Client: Which surface of the target, a bacterial bacteriocin immunity protein, does this antibody Fv cover?

Target: MNNNKKNQYLEMFLDIADELLQEQKIKSRRDFSSRYLNKCSNYIGSLVYQDKKPSIASGWTLFVNLNRQKQLPQWQKKLSDTLYNMALKD

Starting design: VH: QVQLQQSGAELAKPGASVNLSCKASGYDFTSDSMHWVKQRPGQGLEWIGYITPETGKASYNQQFKDKATLTADKSSSTAYMQLSRLTYEDSSVYYCARLARLSYYLYDNDVVWGTGTTVTVSS VL: DVLMTQIPLSLPVSLGDQASISCRSSQNFHDIYGRSYVEWYLQKPGQSPKLLIYKVTYRVSGVPDRFSGSGSGTDFTLKISRVEAEDLGVYYCFQRLPRLHTFGSGTKLEIK

Predicted starting complex, target first:
Amino acid sequence: MNNNKKNQYLEMFLDIADELLQEQKIKSRRDFSSRYLNKCSNYIGSLVYQDKKPSIASGWTLFVNLNRQKQLPQWQKKLSDTLYNMALKD
Amino acid sequence: QVQLQQSGAELAKPGASVNLSCKASGYDFTSDSMHWVKQRPGQGLEWIGYITPETGKASYNQQFKDKATLTADKSSSTAYMQLSRLTYEDSSVYYCARLARLSYYLYDNDVVWGTGTTVTVSS
Amino acid sequence: DVLMTQIPLSLPVSLGDQASISCRSSQNFHDIYGRSYVEWYLQKPGQSPKLLIYKVTYRVSGVPDRFSGSGSGTDFTLKISRVEAEDLGVYYCFQRLPRLHTFGSGTKLEIK
């Protein structure tokens, strides 16, 4: 079944995971979930299957892990801007 | 001005090895992967693999796993490719390239190709 | 192994014609979010390849809008609405996975 709706926040996580895969920082999306999101290894895969948004907390966890390891500085900025804007809408 | 300066033409005998270099300037060499591409005379492009300079890890096209060895020297901002056990089929132009990030968080001056190094294998 | 089959191998045209180049992957890398990493390059004689299209449909800054990319799943197309002399050369599709990239066989766009 083709779902035409896009979850742009989830897509950002997948973009970051693909960058980390290419730079050989992680082995898989499962590795991304555990090491960068501090979630169970099936977390990102389950979100893709269910077409659900990642938690805001997992977004900040991702930012912290990228920042601590000085990885993907342009993505760090885009992610923090996104999280900040989500907080402003509350 | 991002530039990739490739080493000069190589003439080698069958069975020998050659080392090709690609010196990067105008950007942080450790911020991106460096790719290598083969093009035989009058033929298409073949992707060889890439090196991640920060970690020194490489990933290869299966066809080139036993032919090419990719390394990088962070202190000189230079990527290297060694071609081993040369045959006549290895006679080609070899490019290094900084390709787009998969997220495509780039504009056109972030993708840069070297001018190529010609390797000629002849007896 | 992934193969990128590119059709046609040679495309003779008159200036002003529409041109269409197809590229088919032997494996589907498309997920439910339409994530396909396909690029199109133009290589002119004696020059390095130049990127025209990335992520299937996005033009690089400075590439004329007569170039358009489309496709999904295993099938991708580059169209040139009105061919100009500067468009002549060899076009390559390039499919990318995080650790595996594959060029198509190339299509020579040339004058009849």
């Amino acid at each position: 079944m083709n779902n035409n709706k896009k979850n742009q926040y989830l897509e950002m996580f997948l973009d970051i995971a693909d960058e980390l895969l290419q730079e050989q920082k992680i082995k898989s999306r499962r590795d991304f979930s555990s090491r960068y999101l501090n979630k169970c290894s099936n977390y990102i895969g389950s979100l893709v299957y269910q077409d659900k948004k990642p938690s805001i907390a997992s977004g900040w966890t991702l930012f912290v892990n990228l920042n601590r390891q000085k990885q993907l500085p342009q993505w760090q900025k885009k992610l923090s801007d996104t999280l900040y804007n989500m907080a402003l809408k509350d | 001005q991002v530039q990739l300066q490739q080493s000069g033409a190589e003439l080698a005998k069958p069975g020998a090895s050659v080392n090709l270099s690609c010196k990067a300037s105008g950007y942080d060499f450790t911020s991106d992967s460096m790719h290598w591409v083969k093009q035989r005379p009058g033929q298409g492009l073949e992707w060889i693999g890439y090196i991640t300079p920060e970690t020194g890890k490489a990933s290869y096209n299966q066809q080139f796993k036993d032919k090419a060895t990719l390394t990088a020297d962070k202190s000189s901002s230079t990527a290297y490719m060694q071609l081993s056990r040369l045959t006549y089929e290895d006679s080609s132009v070899y490019y290094c390239a900084r390709l787009a990030r998969l997220s495509y968080y780039l504009y056109d001056n972030d993708v840069v190709w070297g001018t190529g190094t010609t390797v000629t294998v002849s007896s | 192994d992934v193969l990128m089959t590119q059709i046609p191998l040679s495309l003779p045209v008159s200036l002003g014609d529409q041109a269409s180049i197809s590229c088919r992957s032997s494996q589907n890398f498309h997920d439910i979010y339409g994530r396909s990493y396909v690029e199109w390059y133009l290589q002119k004689p004696g020059q390095s390849p130049k990127l025209l299209i990335y992520k299937v449909t996005y033009r690089v800054s400075g590439v004329p809008d007569r170039f358009s990319g489309s496709g999904s799943g295993t099938d991708f197309t580059l169209k040139i609405s009105r061919v100009e002399a500067e468009d002549l050369g060899v076009y390559y599709c390039f499919q990318r996975l995080p650790r595996l990239h594959t060029f198509g066989s190339g299509t020579k766009l040339e004058i009849k």

Consultant: A largely helical face, with acidic E11, D15, D18 and E19, the stretch from L21 to I26, and W75 to one side. Numbering is sequential along each chain; binder residues carry VH or VL, and unprefixed ones are the target's. All structures and binding effects here are computed, and only experiments could confirm them.

Client: What does VH L102→Q / VL Y33→R do, in CDR-H3 and CDR-L1?

Consultant: It scores below the starting design. The leucine rests against Q22, while the tyrosine lies on L10 and V48 and hydrogen-bonds to D51. Both replacements add polarity, perhaps costing nonpolar contact, but the variant has no reliable pose to show it.

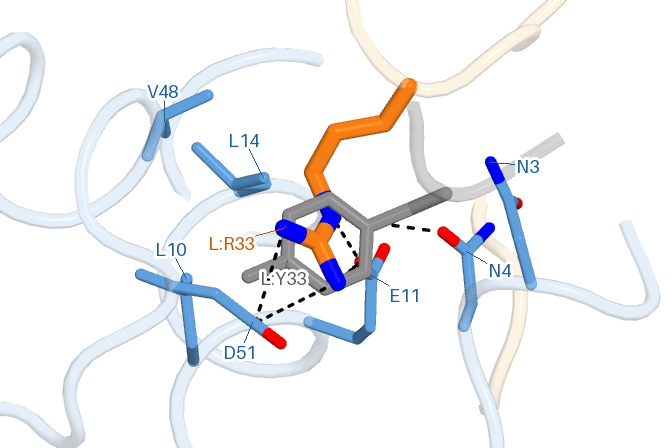
VL Y33→R near L10, V48 and D51, with the old side chain gray, the new one orange and target residues blue. Only one of the repeated predictions is pictured each time, with dashes for its possible hydrogen bonds; the text counts only contacts that most of the models share.

Client: And VL Y37→F, in CDR-L1?

Consultant: Computed binding goes down. The tyrosine hydrogen-bonds to D18, whereas phenylalanine only grazes D15 and D18. The acid probably needs that hydroxyl as a partner.

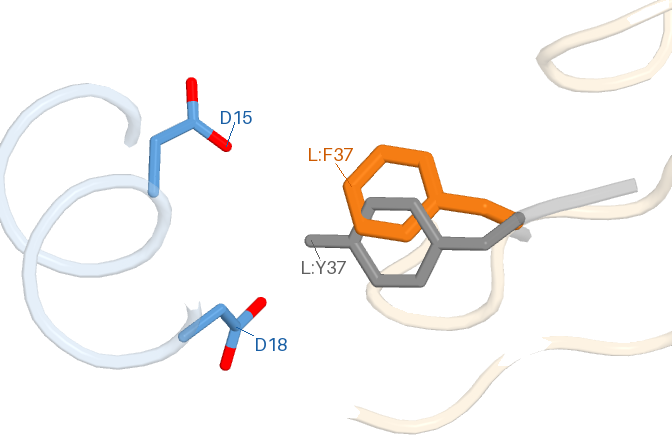
VL Y37→F beside D15 and D18.

Client: What about VH S59→G / VL R96→G / VL P98→G?

Consultant: The predicted effect is strongly negative. The serine and arginine only skim Q24 and Q22, but the CDR-L3 proline sits against L21 and Q22. No dependable pose emerges; three glycines may remove contact and loosen the loops.

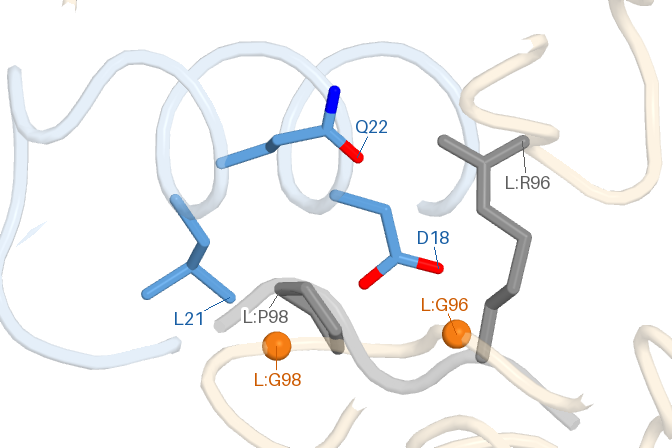
VL P98→G / VL R96→G, laid onto the earlier pose, with D18, L21 and Q22.

Client: How does VH D28→T fare, in CDR-H1?

Consultant: It outperforms the starting design in silico and becomes the best design so far. Neither side chain steadily touches the target. Elsewhere, VH L102 reaches D18 and VL Y33 reaches E11, while VH S103 leaves D15. Shedding negative charge may suit this acidic face, though no direct contact explains the gain.

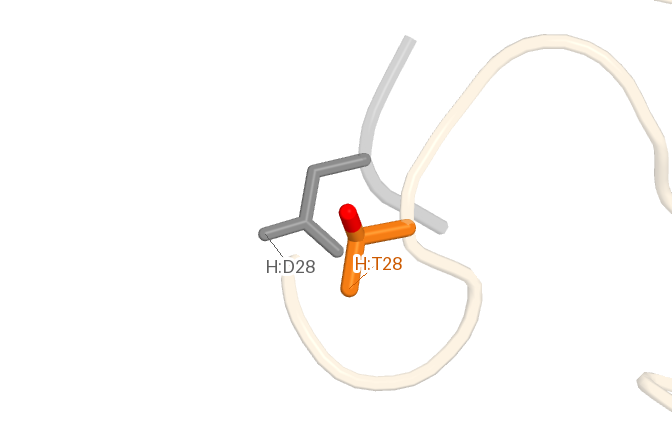
VH D28→T, with no target residue close enough to draw.

Client: Building on that, VH Y105→F in CDR-H3?

Consultant: It is predicted to be damaging. The tyrosine now has no persistent contact, and phenylalanine settles against Q74 and K78, so the contacts don't explain the loss.

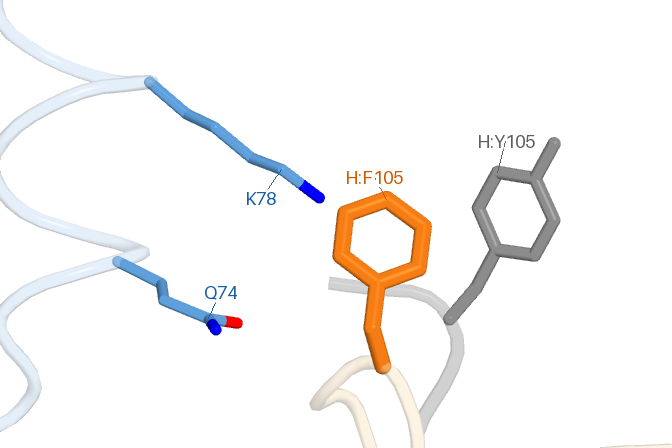
VH Y105→F with Q74 and K78.

Client: What happens with VL R99→H, in CDR-L3?

Consultant: Computed binding falls sharply. Arginine hydrogen-bonds to the backbone of L21 and I26 and lies along Q24. The variant cannot be placed with confidence, but histidine is probably too short to bridge those backbone groups.

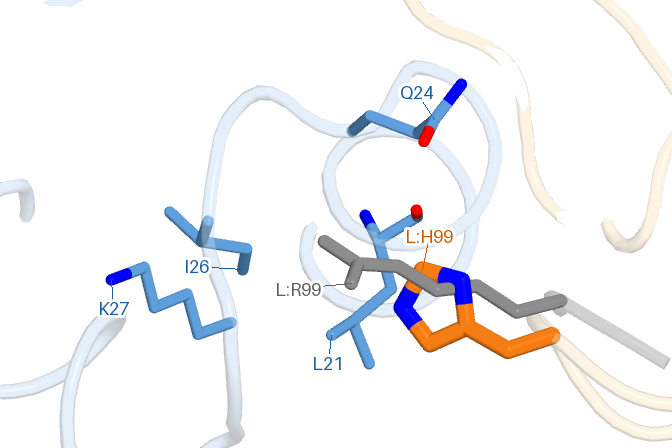
VL R99→H near L21, Q24 and I26.

Client: And VH S33→P / VH Y105→F?

Consultant: The pair scores below the best design so far. In CDR-H1, proline presses on Q22, which serine only brushes, and neither ring at VH 105 holds a contact. VL Y33 loses E11 and VH S103 regains D15. The proline evidently brings no rescue.

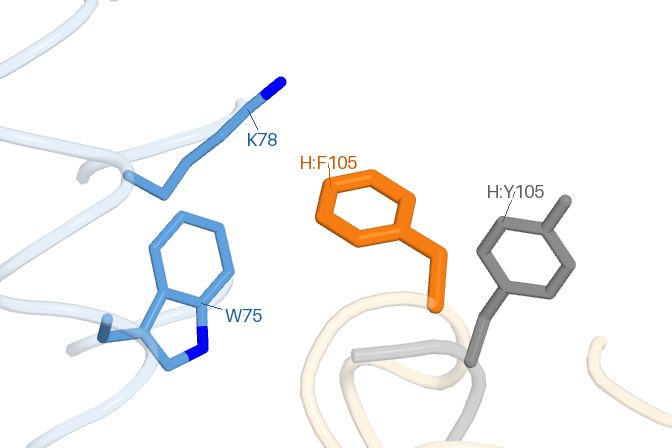
VH Y105→F near W75 and K78.

Client: What about VH S33→P / VH K57→G / VH Y105→F?

Consultant: This underperforms badly in silico. Proline again meets Q22, and phenylalanine touches W75 and K78. The CDR-H2 lysine lies against Q24 and bonds to it through its own backbone, whereas glycine hardly reaches it. Only that replacement differs from the previous round, so it likely accounts for the deeper drop.

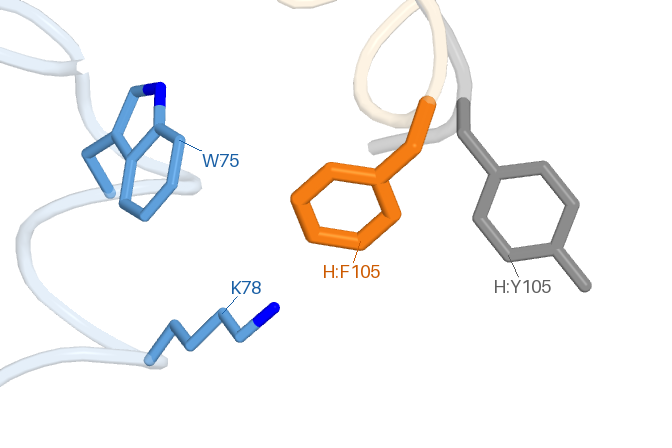
VH Y105→F with W75 and K78.

Client: Does VH L106→F, in CDR-H3, change anything?

Consultant: It is predicted to be tolerated, scoring about level, and the leucine stays. Phenylalanine keeps the contacts with W75 and K78 and adds Q74. However, VH R101 trades its E23 salt bridge for a hydrogen bond to Q74, and VH L102 lets go of D18 and E19, so gains and losses may cancel.

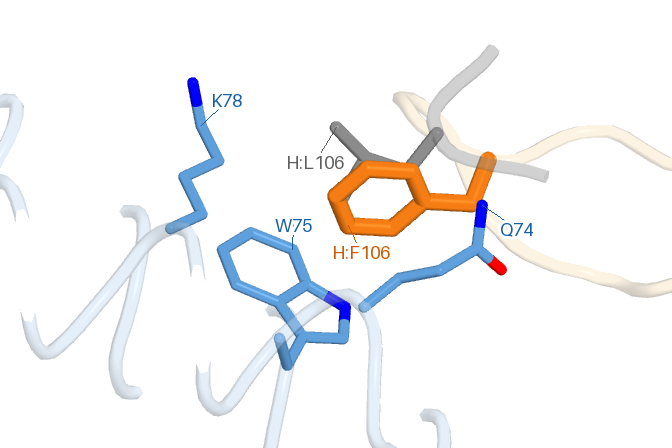
VH L106→F with Q74, W75 and K78.

Client: How about VH T52→V / VH R101→G / VL S36→A?

Consultant: The combination is predicted to be severely damaging. The threonine hydrogen-bonds to Q24, the CDR-H3 arginine forms salt bridges with E19 and E23, and the serine has no regular partner. Losing the salt bridges is a plausible cause, though there is no trustworthy pose and no replacement is isolated.

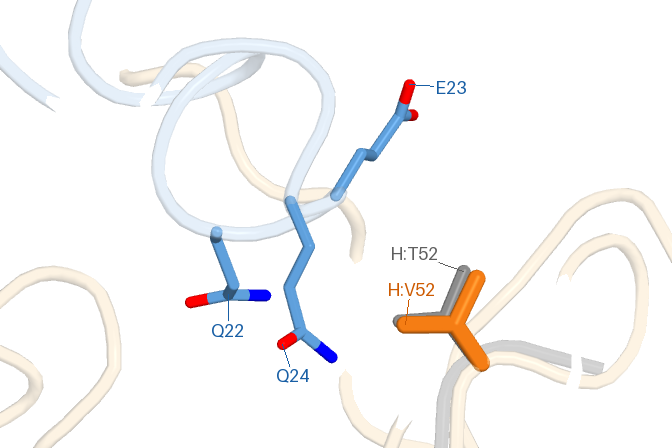
VH T52→V, laid onto the earlier pose, with Q22, E23 and Q24.

Client: And VH K57→G / VH Y105→F?

Consultant: It scores far below the best design so far, and its placement is uncertain. The phenylalanine alone costs less, which again suggests that the lysine's hold on Q24 matters.

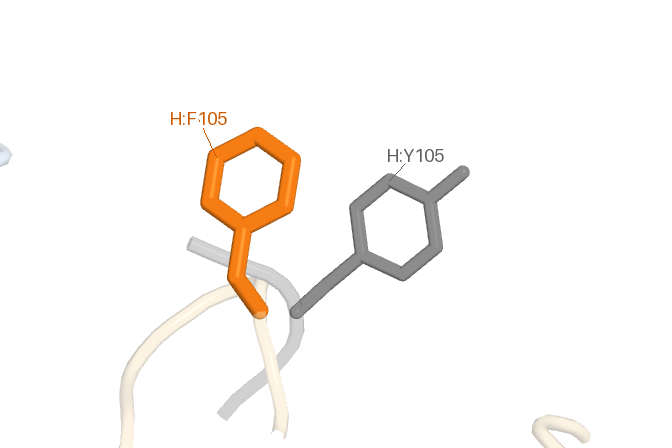
VH Y105→F, laid onto the earlier pose, with no target residue close enough to draw.

Client: What does VH T52→V / VH Y104→Q give?

Consultant: Computed binding goes up, and both replacements are carried forward. Valine swaps threonine's hydrogen bond to Q24 for close packing. In CDR-H3, glutamine reaches Q74 and W75, where tyrosine has no steady contact, and the VH Y105 backbone bonds to Q74. A better fit there may outweigh the lost bonds from VH K57 to Q24 and VH R101 to E19, but the credit cannot be divided.

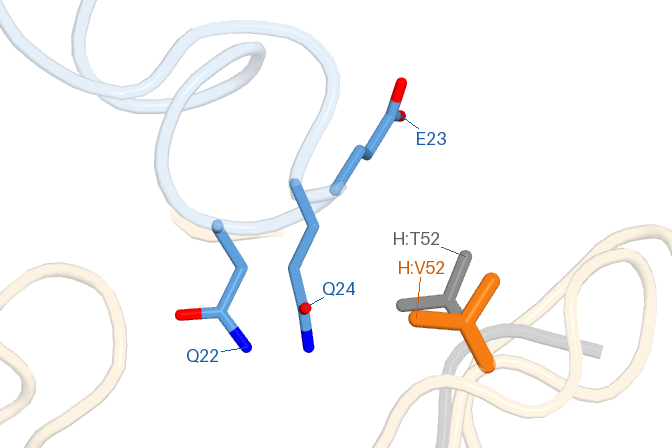
VH T52→V with Q22, E23 and Q24.

Client: What about VL D31→G / VL R35→I / VL P98→H?

Consultant: The predicted effect is heavily negative. The CDR-L1 arginine pairs with D15 and D18, which isoleucine scarcely touches. Histidine adds a hydrogen bond to D18, and glycine drops a faint V48 contact. The pose shifts, and CDR-H3 loses bonds to E19 and E23. Putting a hydrocarbon beside two acids is the likeliest problem.

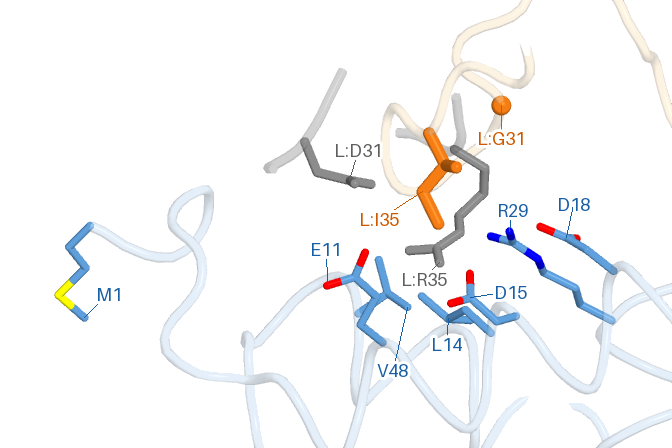
VL R35→I / VL D31→G with L14, D15, D18 and V48.

Client: And VH S33→P / VL I32→K / VL R99→L?

Consultant: It underperforms in silico. Proline gains Q22, and lysine keeps isoleucine's K6 contacts while adding a D51 salt bridge and a bond to the K5 backbone. Leucine still touches L21 and Q24 but cannot make arginine's bonds to the L21 and I26 backbone, which may cost more than the additions return.

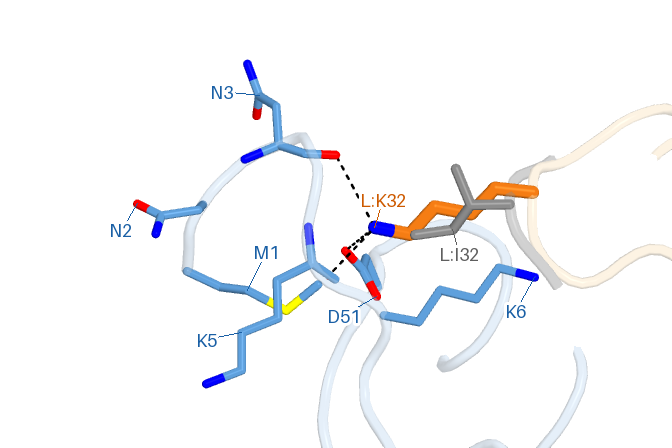
VL I32→K with K5, K6 and D51.

Client: How does VH S103→K / VL Y33→W do?

Consultant: Computed binding goes down steeply. The small CDR-H3 serine hydrogen-bonds to E19 and W75. The tyrosine fits among L10, L14 and V48, bonding to D51 and the N7 backbone. Larger side chains may crowd both sites, although no convincing pose is available to check.

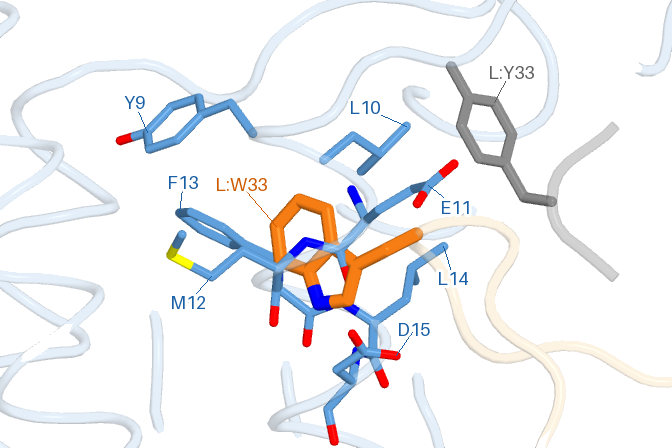
VL Y33→W, laid onto the earlier pose, near L10, E11 and L14.

Client: What about VH Y105→F / VL F29→L / VL H101→G?

Consultant: It is predicted to be advantageous and becomes the best design so far. The pose shifts: where tyrosine offers a backbone bond to Q74, phenylalanine nestles against Q8, E11, M12 and W75. VH S33 now hydrogen-bonds to E23, which VH R101 releases. VL 29 has no steady contact before or after, and glycine drops histidine's light touch on Q22. The phenylalanine alone loses ground earlier, so any benefit from it seems to depend on the other changes.

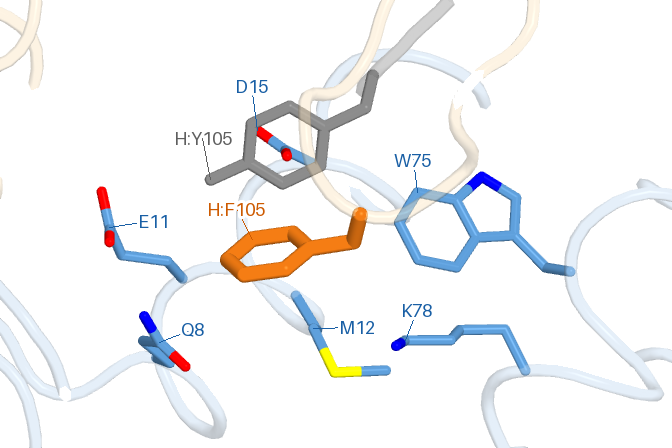
VH Y105→F, with the old binder laid onto the new pose, near Q8, E11, M12 and W75.

Client: And VH S103→H / VL R35→N?

Consultant: It scores far below that design, with no credible pose. The serine now bonds to D15 beside W75, and the arginine forms salt bridges with E11, D15 and D18. Histidine may be too bulky, and short, neutral asparagine is unlikely to satisfy those acids.

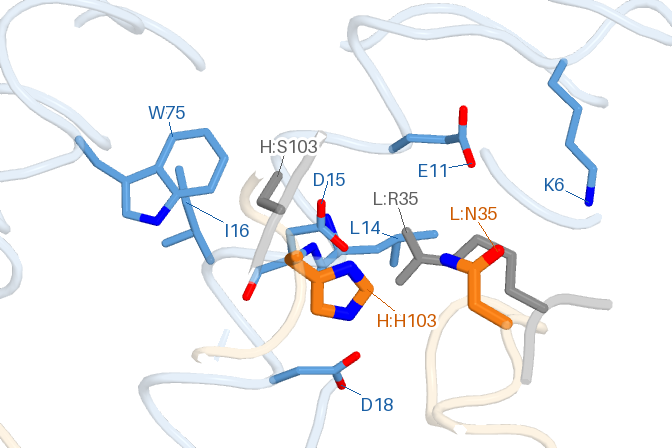
VH S103→H / VL R35→N, laid onto the earlier pose, with E11, D15, D18 and W75.

Client: What does VH R101→L / VH F105→W / VL D31→Y do?

Consultant: The predicted effect is markedly negative, and the pose is unresolved. Leucine forfeits the arginine's salt bridge, now with D18, and tryptophan may overfill the phenylalanine's place by M12 and W75. Tyrosine removes an acid close to D18, but any relief is hidden in the combination.

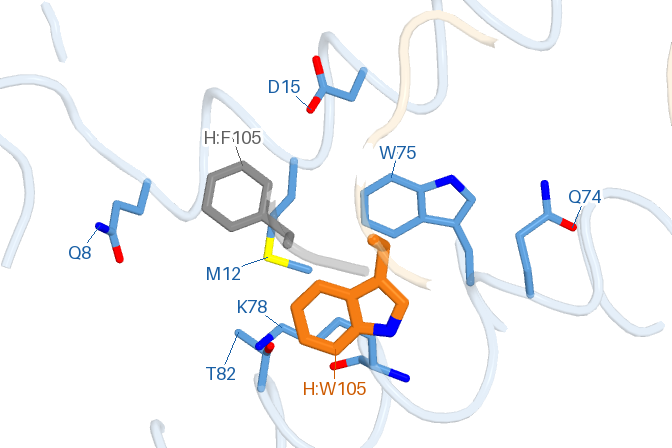
VH F105→W, laid onto the earlier pose, with Q8, M12 and W75.

Client: Which design is best overall?

Consultant: The one carrying VH D28→T / VH T52→V / VH Y104→Q / VH Y105→F / VL F29→L / VL H101→G. It scores far above the start, with a confidently predicted interface.

Final design: VH: QVQLQQSGAELAKPGASVNLSCKASGYTFTSDSMHWVKQRPGQGLEWIGYIVPETGKASYNQQFKDKATLTADKSSSTAYMQLSRLTYEDSSVYYCARLARLSQFLYDNDVVWGTGTTVTVSS VL: DVLMTQIPLSLPVSLGDQASISCRSSQNLHDIYGRSYVEWYLQKPGQSPKLLIYKVTYRVSGVPDRFSGSGSGTDFTLKISRVEAEDLGVYYCFQRLPRLGTFGSGTKLEIK

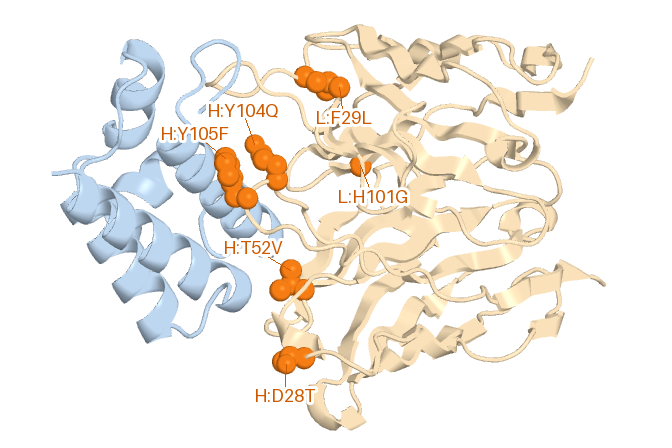
The whole final complex, target pale blue and binder pale orange, with side chains that differ from the start as orange spheres.

Client: So what does this target want from a binder?

Consultant: The predictions favor arginines at VL 35 and VH 101 facing the acidic helix, and another at VL 99 reaching the L21 and I26 backbone. They favor tyrosine at VL 33 between the nonpolar patch and D51, lysine at VH 57 against Q24, and a small serine at VH 103. The VL Y37 hydroxyl appears useful, at least in the starting pose. Near W75, nonpolar side chains suit VH 106 and, in the final pose, VH 105.

They disfavor removing those arginines, glycine at VH 57, and extra bulk at VH 103 or VL 33, though much of that evidence comes from combined replacements. Added contacts alone don't ensure better computed binding.